User: The target is a bacterial ABC transport system ATP-binding protein, or possibly one domain of it: MARALVKAPQIILADEPTAALDHNTSIEVLRVIEKIVKKGATMIMVTHNEEIARMADRIVRIKDGVVFSIKENEHPSLADELEW
The starting binder is a nanobody: QVQLVESGGGLVQTGGSLRLSCAASGRTSSIYLMGWFRQAPGKEREFVSSIYWDLGVTFYANSVKGRFTISRDNAKNTVYLQMNSLKAEDTAVYYCAALETPYALLITPRNADYWGQGTQVTVSS

Predicted complex (target, then binder):
């Protein structure tokens, strides 16, 4: 069986990854996220920051424990394009 | 199950350069993130740089950005830290760390699974 030859896709989870960071450090972390997604990793992020949400391919909004809306974003913003 | 051995430390003058190596052995196929940390006397171990093992994406602490470069040689299971424009505040024991736990965005002292024994870097004026 060739299962050892196929590596599972990388999934990365981040819970408010910039919440405790200053602005410059937050931008650097967002740039890392851009790079890993460009390399094929799947990023799942929880954030309260609507500017950061503009970077996502898909935005899922949750209210009262249930999915409120799902928006596909055809033109995700780059980290350097955010206004915050 | 993963062993990490650092090398390349030493004494260097301010403005100088050193290249650290971290050779990984054992079950290296499980490594997800590799990183460099450092600890100066009387201080906590602090993050320096990291690299995603397969993806090759790098991250740097602000204090070393532009001066240090992390890289890897997958054929040798080795990660390097090229340190240029060294300053007195770079003096520390440098540790290599590896993380097997998937899904983490960053390697930290709390989540690292394996540590090397450290290599001393001393920057004198």
Where do they meet?

Expert: The site combines a helical face of the target, including Glu28, Val29, Val32, Ile33, Lys35 and Ile36, with the strand from Ile11 to Ala14 and the loop residue Gln10. The binder's CDR2 lies mainly against the helix and its CDR3 along the strand, while CDR1 reaches Gln10. Numbering is sequential along each chain, with no antibody scheme. All structures and binding effects here, however plausible, are predictions rather than measurements.

User: Taking the starting binder as the reference, does Y103D hurt its binding?

Expert: No, it is predicted to help. Tyr103, in CDR3, packs against the target's Ile11 and Leu13 and forms a backbone hydrogen bond with Leu13. Asp103 keeps only the Leu13 packing, but the binder's Pro102 and Ala104 now make backbone bonds to Leu13, and Pro102 rests on target Ile12. A smaller, more polar side chain may let the loop settle along the strand.

In the framework, Asn62 loses its hydrogen bond to target Thr25, and Lys65 stops packing on target Glu28 but also escapes the like charge of Arg31. This variant becomes the reference.

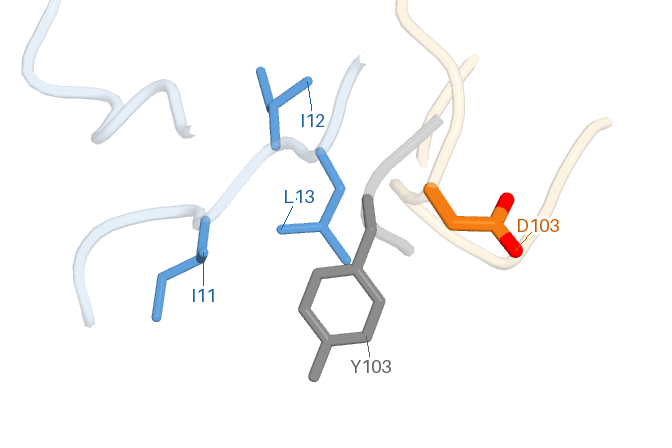
Y103D beside target Ile11, Ile12 and Leu13, with the old side chain gray, the new one orange and target residues blue. The close-ups each come from a single predicted structure, whose polar contacts are dashed; only those that persist from model to model count as bonds in the text.

User: Does P102L reduce the binder's affinity for the target?

Expert: Yes, predicted affinity falls sharply. Pro102 in CDR3 lies against target Ile12 and bonds to the Leu13 backbone, whereas the leucine variant has no reliable placement. Leucine is also hydrophobic, so the missing ingredient may be proline's ring, which restricts the backbone and could hold the loop in shape.

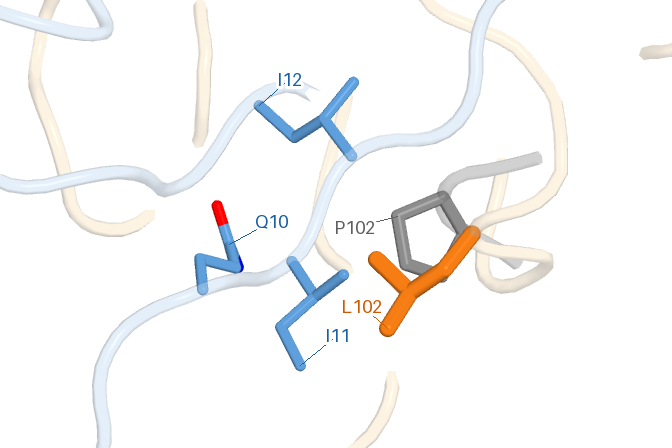
P102L laid onto the earlier design's pose, with target Gln10, Ile11 and Ile12.

User: Give me a call on P102K: keep, cut, or indifferent?

Expert: Cut; modelled binding is far worse. No convincing complex emerges to replace the one with proline against the target's strand. Lysine gives up the same backbone constraint and would bring a flexible, charged chain near the target's nonpolar Ile12.

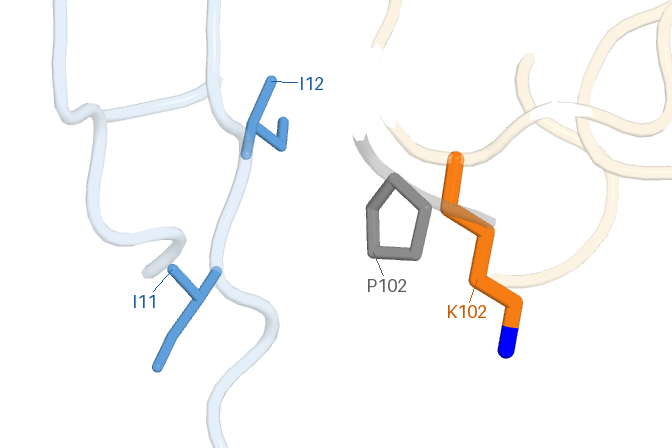
P102K with target Ile11 and Ile12.

User: Compare the V57N variant with the reference: which binds more tightly?

Expert: The reference is expected to. Val57 in CDR2 packs against the target's Lys35 and Ile36. Asn57 touches Val32 and Lys35 and hydrogen bonds to the latter, but leaves Ile36, and the pose shifts. The binder's Leu105 gains target Met43, while its Tyr52 loses Ile36 and its Tyr32 loses Gln10 and Ile12. The new hydrogen bond apparently does not repay the lost packing.

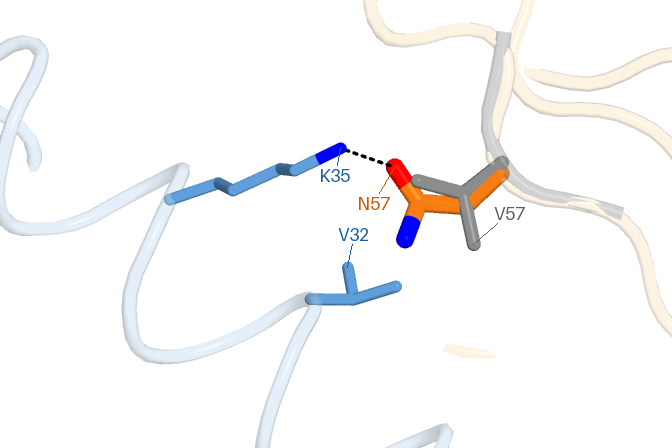
V57N with target Val32 and Lys35, the old binder laid onto the new pose.

User: After P102V, how well does this binder bind?

Expert: Much less well, according to the prediction. Where proline meets target Ile12 and Leu13, valine leaves the binding arrangement uncertain. It is nonpolar and close to proline in size, which strengthens the inference that the ring itself matters. Pro102 stays.

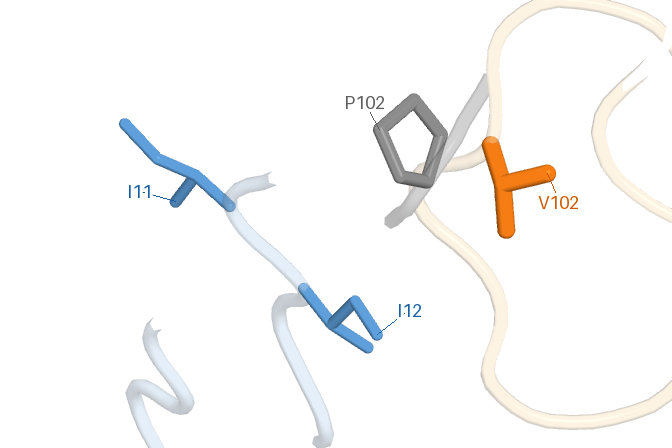
P102V with target Ile11 and Ile12.

User: Does Y32F hurt binding?

Expert: Yes, it is predicted to hurt. The binder's Tyr32, in CDR1, packs against target Gln10 and Ile12, and phenylalanine does the same. Elsewhere, binder Lys65 comes close to target Arg31 again. These contacts do not clearly explain the decline, though removing the hydroxyl may make the ring less suited to its polar neighbor Gln10.

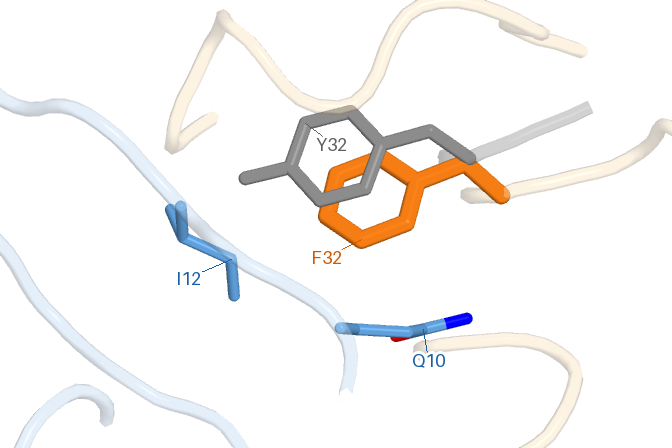
Y32F with target Gln10 and Ile12.

User: Does Y52L reduce affinity?

Expert: Yes, computed affinity drops steeply. Tyr52 in CDR2 covers Val32 and Ile36 on the target's helix, and with leucine the binder finds no dependable position. Hydrophobicity alone seems insufficient here, perhaps because the patch needs the reach and broad face of an aromatic ring.

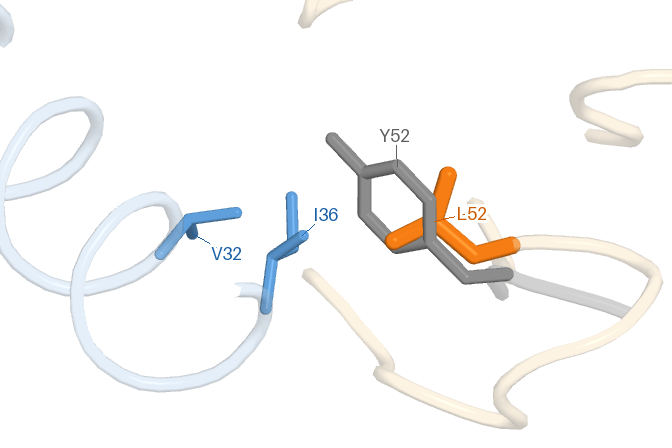
Y52L with target Val32 and Ile36.

User: What about A104E: keep, cut, or indifferent?

Expert: Cut; predicted binding worsens. Ala104 in CDR3 makes a backbone hydrogen bond with target Leu13. Glu104 loses it and only grazes Ile12, and the binder's Pro102 loses both its packing and its backbone bond. A longer, charged side chain probably fits poorly where the loop runs so close to a nonpolar strand.

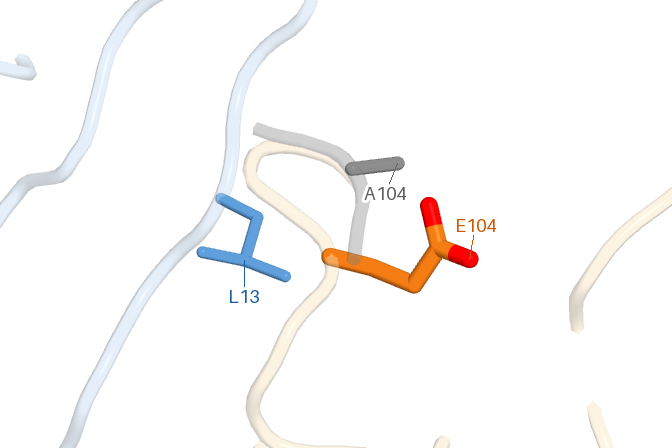
A104E with target Leu13.

User: Which binds more tightly, the L55I variant or the reference?

Expert: The reference, by a wide predicted margin. Leu55 in CDR2 sits against target Ile36, but the isoleucine variant cannot be placed with confidence. The two residues are isomers, so shape is the likely cause: isoleucine branches next to the backbone, which could crowd the loop or misdirect the side chain.

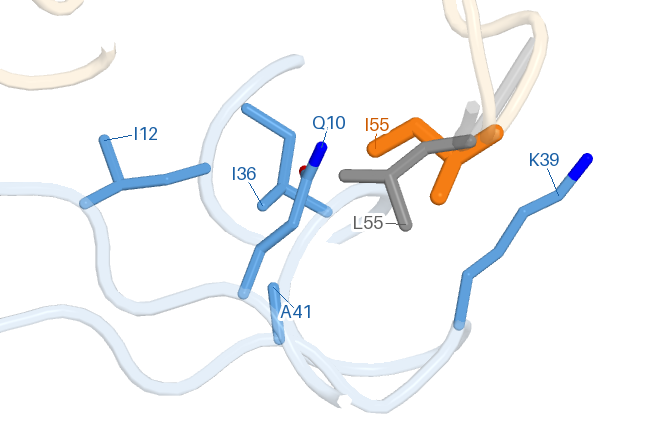
L55I with target Gln10, Ile12, Ile36, Lys39 and Ala41.

User: How well does the binder bind after L105R?

Expert: Far less well, as modelled. Leu105 in CDR3 nestles against the target's Pro17 and Ile33, and no trustworthy complex is found with arginine. A long, positively charged side chain would be costly to bury among these nonpolar residues.

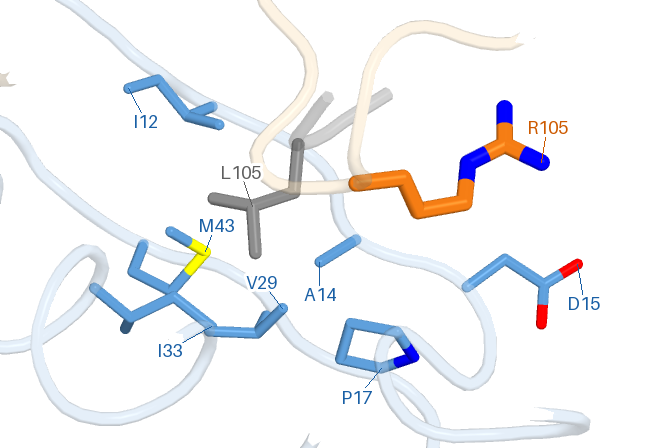
L105R with target Ile12, Ala14, Asp15, Pro17, Val29, Ile33 and Met43.

User: Does V57Q hurt binding?

Expert: Yes, the predicted loss is large. Valine's contacts with target Lys35 and Ile36 give way to an unresolved pose. Both amides tried here fare worse than valine, the longer one more so, suggesting that this spot prefers a compact nonpolar side chain.

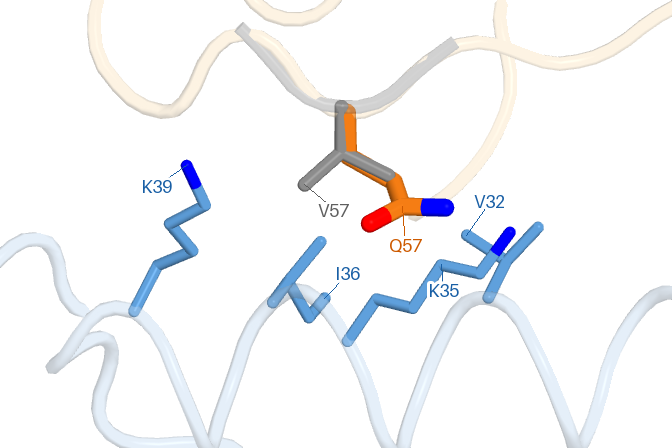
V57Q laid onto the earlier design's pose, with target Val32, Lys35, Ile36 and Lys39.

User: Does Y32H reduce affinity?

Expert: No, predicted affinity increases. The binder's His32 only brushes target Gln10 and Ile12, where tyrosine packs against them. Binder Leu55 picks up Gln10, and Lys65 packs on target Glu28 again, close to Arg31. Meanwhile, binder Tyr52 loses target Val32, and Pro102 loses its Ile12 contact and Leu13 bond.

These exchanges offer no obvious explanation for the gain. Since phenylalanine does worse than tyrosine and histidine does better, a polar ring may suit this position. The variant, carrying Y103D and Y32H, becomes the reference.

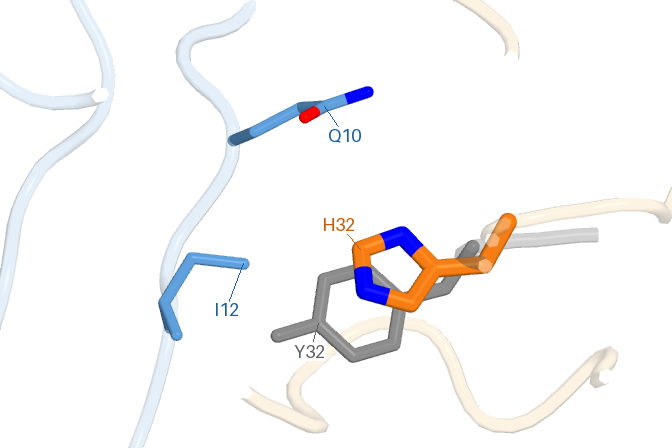
Y32H with target Gln10 and Ile12.

User: Your call on F59V: keep, cut, or indifferent?

Expert: Cut; binding is expected to be much weaker. Phe59 in CDR2 spans Glu28, Val29 and Val32 on the target's helix, and with valine there is no credible bound arrangement. Valine is probably too short to cover that stretch.

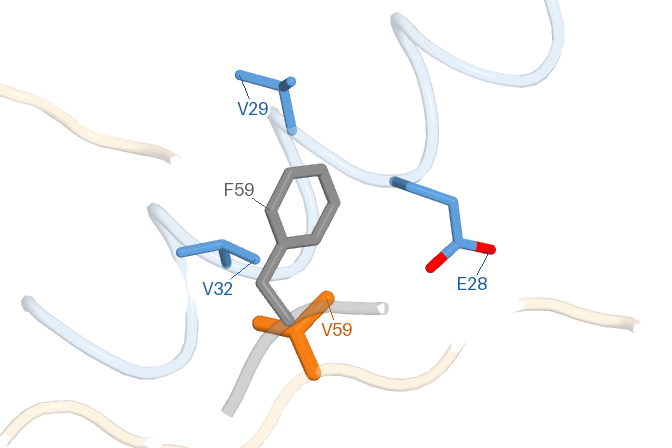
F59V with target Glu28, Val29 and Val32.

User: Compare D103Q with the reference: which binds more tightly?

Expert: Neither; they look equivalent in the prediction. In the current reference, Asp103 both packs against target Leu13 and makes a backbone hydrogen bond to it, and Gln103 does likewise. The negative charge therefore seems dispensable, as fits a bond made by the main chain. Asp103 stays.

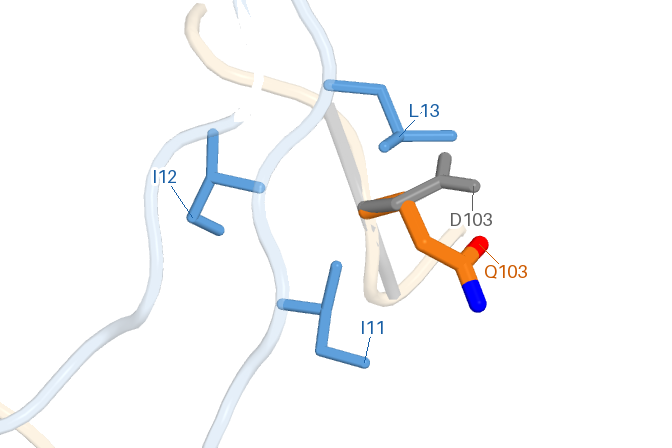
D103Q with target Ile11, Ile12 and Leu13.

User: After Y52D, how well does it bind?

Expert: Predicted binding is much poorer. Tyr52 now rests on target Ile36, and the aspartate variant has no well-defined pose. Like leucine, aspartate lacks the ring, and it would also put a charge beside a hydrophobic patch. Both results point to a need for a large aromatic side chain.

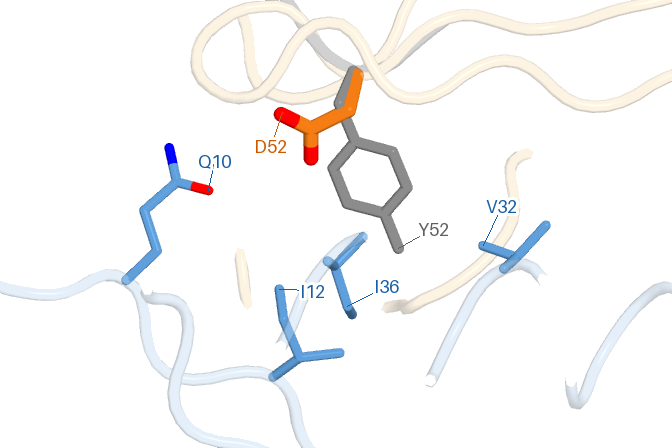
Y52D laid onto the earlier design's pose, with target Gln10, Ile12, Val32 and Ile36.

User: With His32 in place, does L55I hurt binding?

Expert: Yes, it is predicted to hurt severely. Leu55 touches both Gln10 and Ile36 of the target in this reference, and isoleucine again leaves the placement in doubt. The same result in both backgrounds supports a preference for leucine's particular shape.

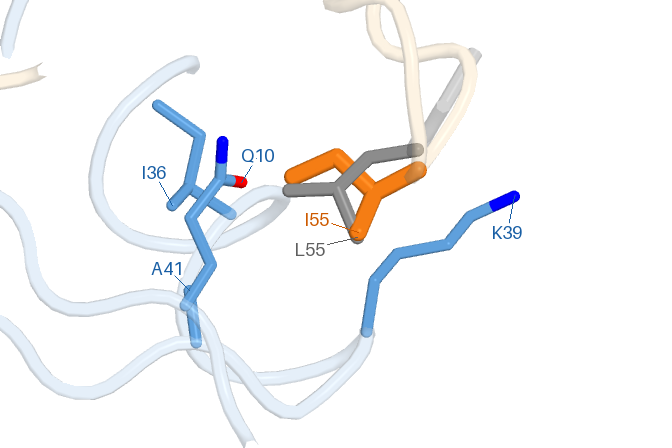
L55I with target Gln10, Ile36, Lys39 and Ala41.

User: Does L105G reduce affinity?

Expert: Yes, modelled affinity decreases greatly. Leu105 here fits among the target's Ile12, Ala14 and Ile33, while the glycine variant yields no convincing complex. Glycine would leave that space empty and loosen the loop. Together with arginine, it suggests that the position needs both bulk and nonpolar character.

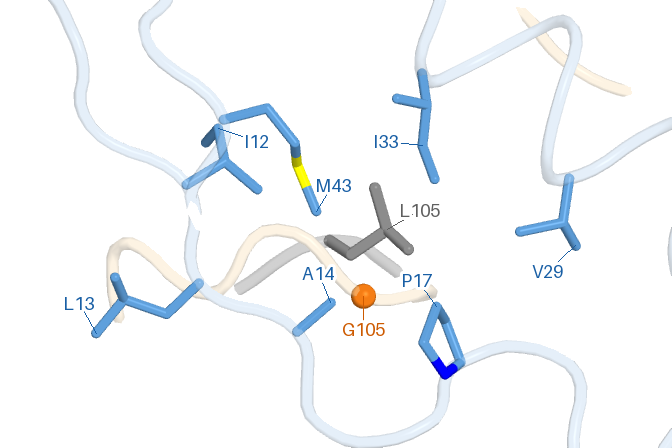
L105G laid onto the earlier design's pose, with target Ile12, Leu13, Ala14, Pro17, Val29, Ile33 and Met43.

User: And D103N: keep, cut, or indifferent?

Expert: Indifferent; predicted binding is about level. Asn103 retains aspartate's packing and backbone bond with target Leu13, and adds packing against Ile11 and a hydrogen bond to its backbone. The extra contacts bring no evident gain, and the position seems tolerant of modest polar side chains. The reference keeps Asp103.

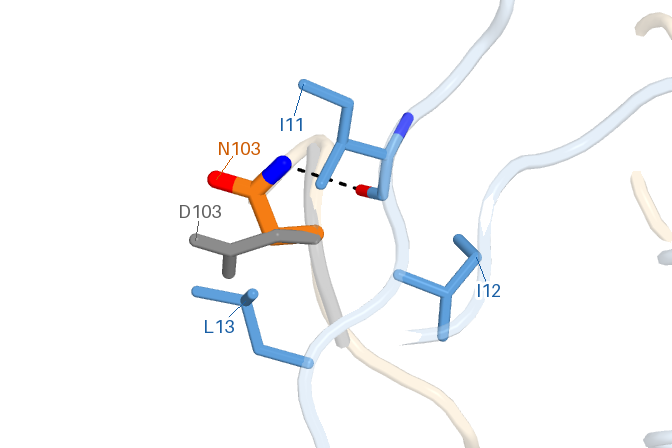
D103N with target Ile11, Ile12 and Leu13.

User: Which design comes out best overall?

Expert: The one carrying Y103D and Y32H. It is predicted to bind far better than the starting nanobody, although its modelled interface is only moderately certain. Its sequence is: QVQLVESGGGLVQTGGSLRLSCAASGRTSSIHLMGWFRQAPGKEREFVSSIYWDLGVTFYANSVKGRFTISRDNAKNTVYLQMNSLKAEDTAVYYCAALETPDALLITPRNADYWGQGTQVTVSS

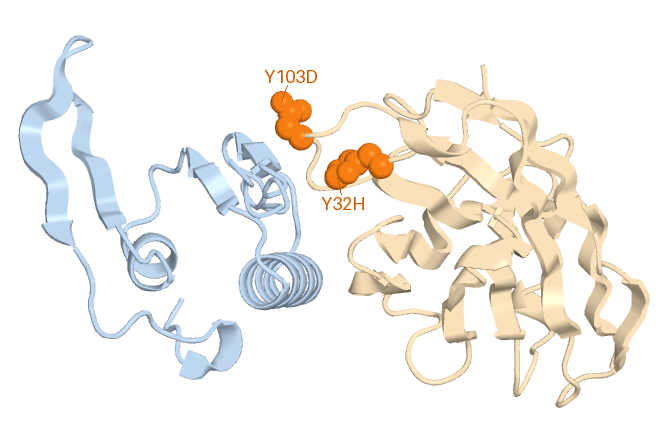
The whole final complex, with the target pale blue, the binder pale orange and the side chains that differ from the start as orange spheres.

User: What does this target want from a binder?

Expert: The predictions favor closely fitted, largely nonpolar coverage of its helix. In CDR2, that means aromatic Tyr52 on target Ile36, Leu55 against Gln10 and Ile36, compact Val57 against Lys35 and Ile36, and the Phe59 ring across Glu28, Val29 and Val32. Framework Lys65 adds a salt bridge to target Glu28, though no replacement tests its value.

In CDR3, they favor hydrophobic Leu105 among target Ile12, Ala14 and Ile33, and a backbone hydrogen bond to Leu13 from position 103, where aspartate, asparagine and glutamine serve about equally. Pro102 and small Ala104 seem to support the loop's fit, although their replacements are tested only before Y32H. At binder position 32, histidine is preferred, even with little direct contact.

The changes they disfavor are removing the rings at 52, 59 or 102, swapping leucine for isoleucine at 55, placing amides at 57, using phenylalanine at 32, adding a long charged side chain at 104 or 105, and stripping away the side chain at 105.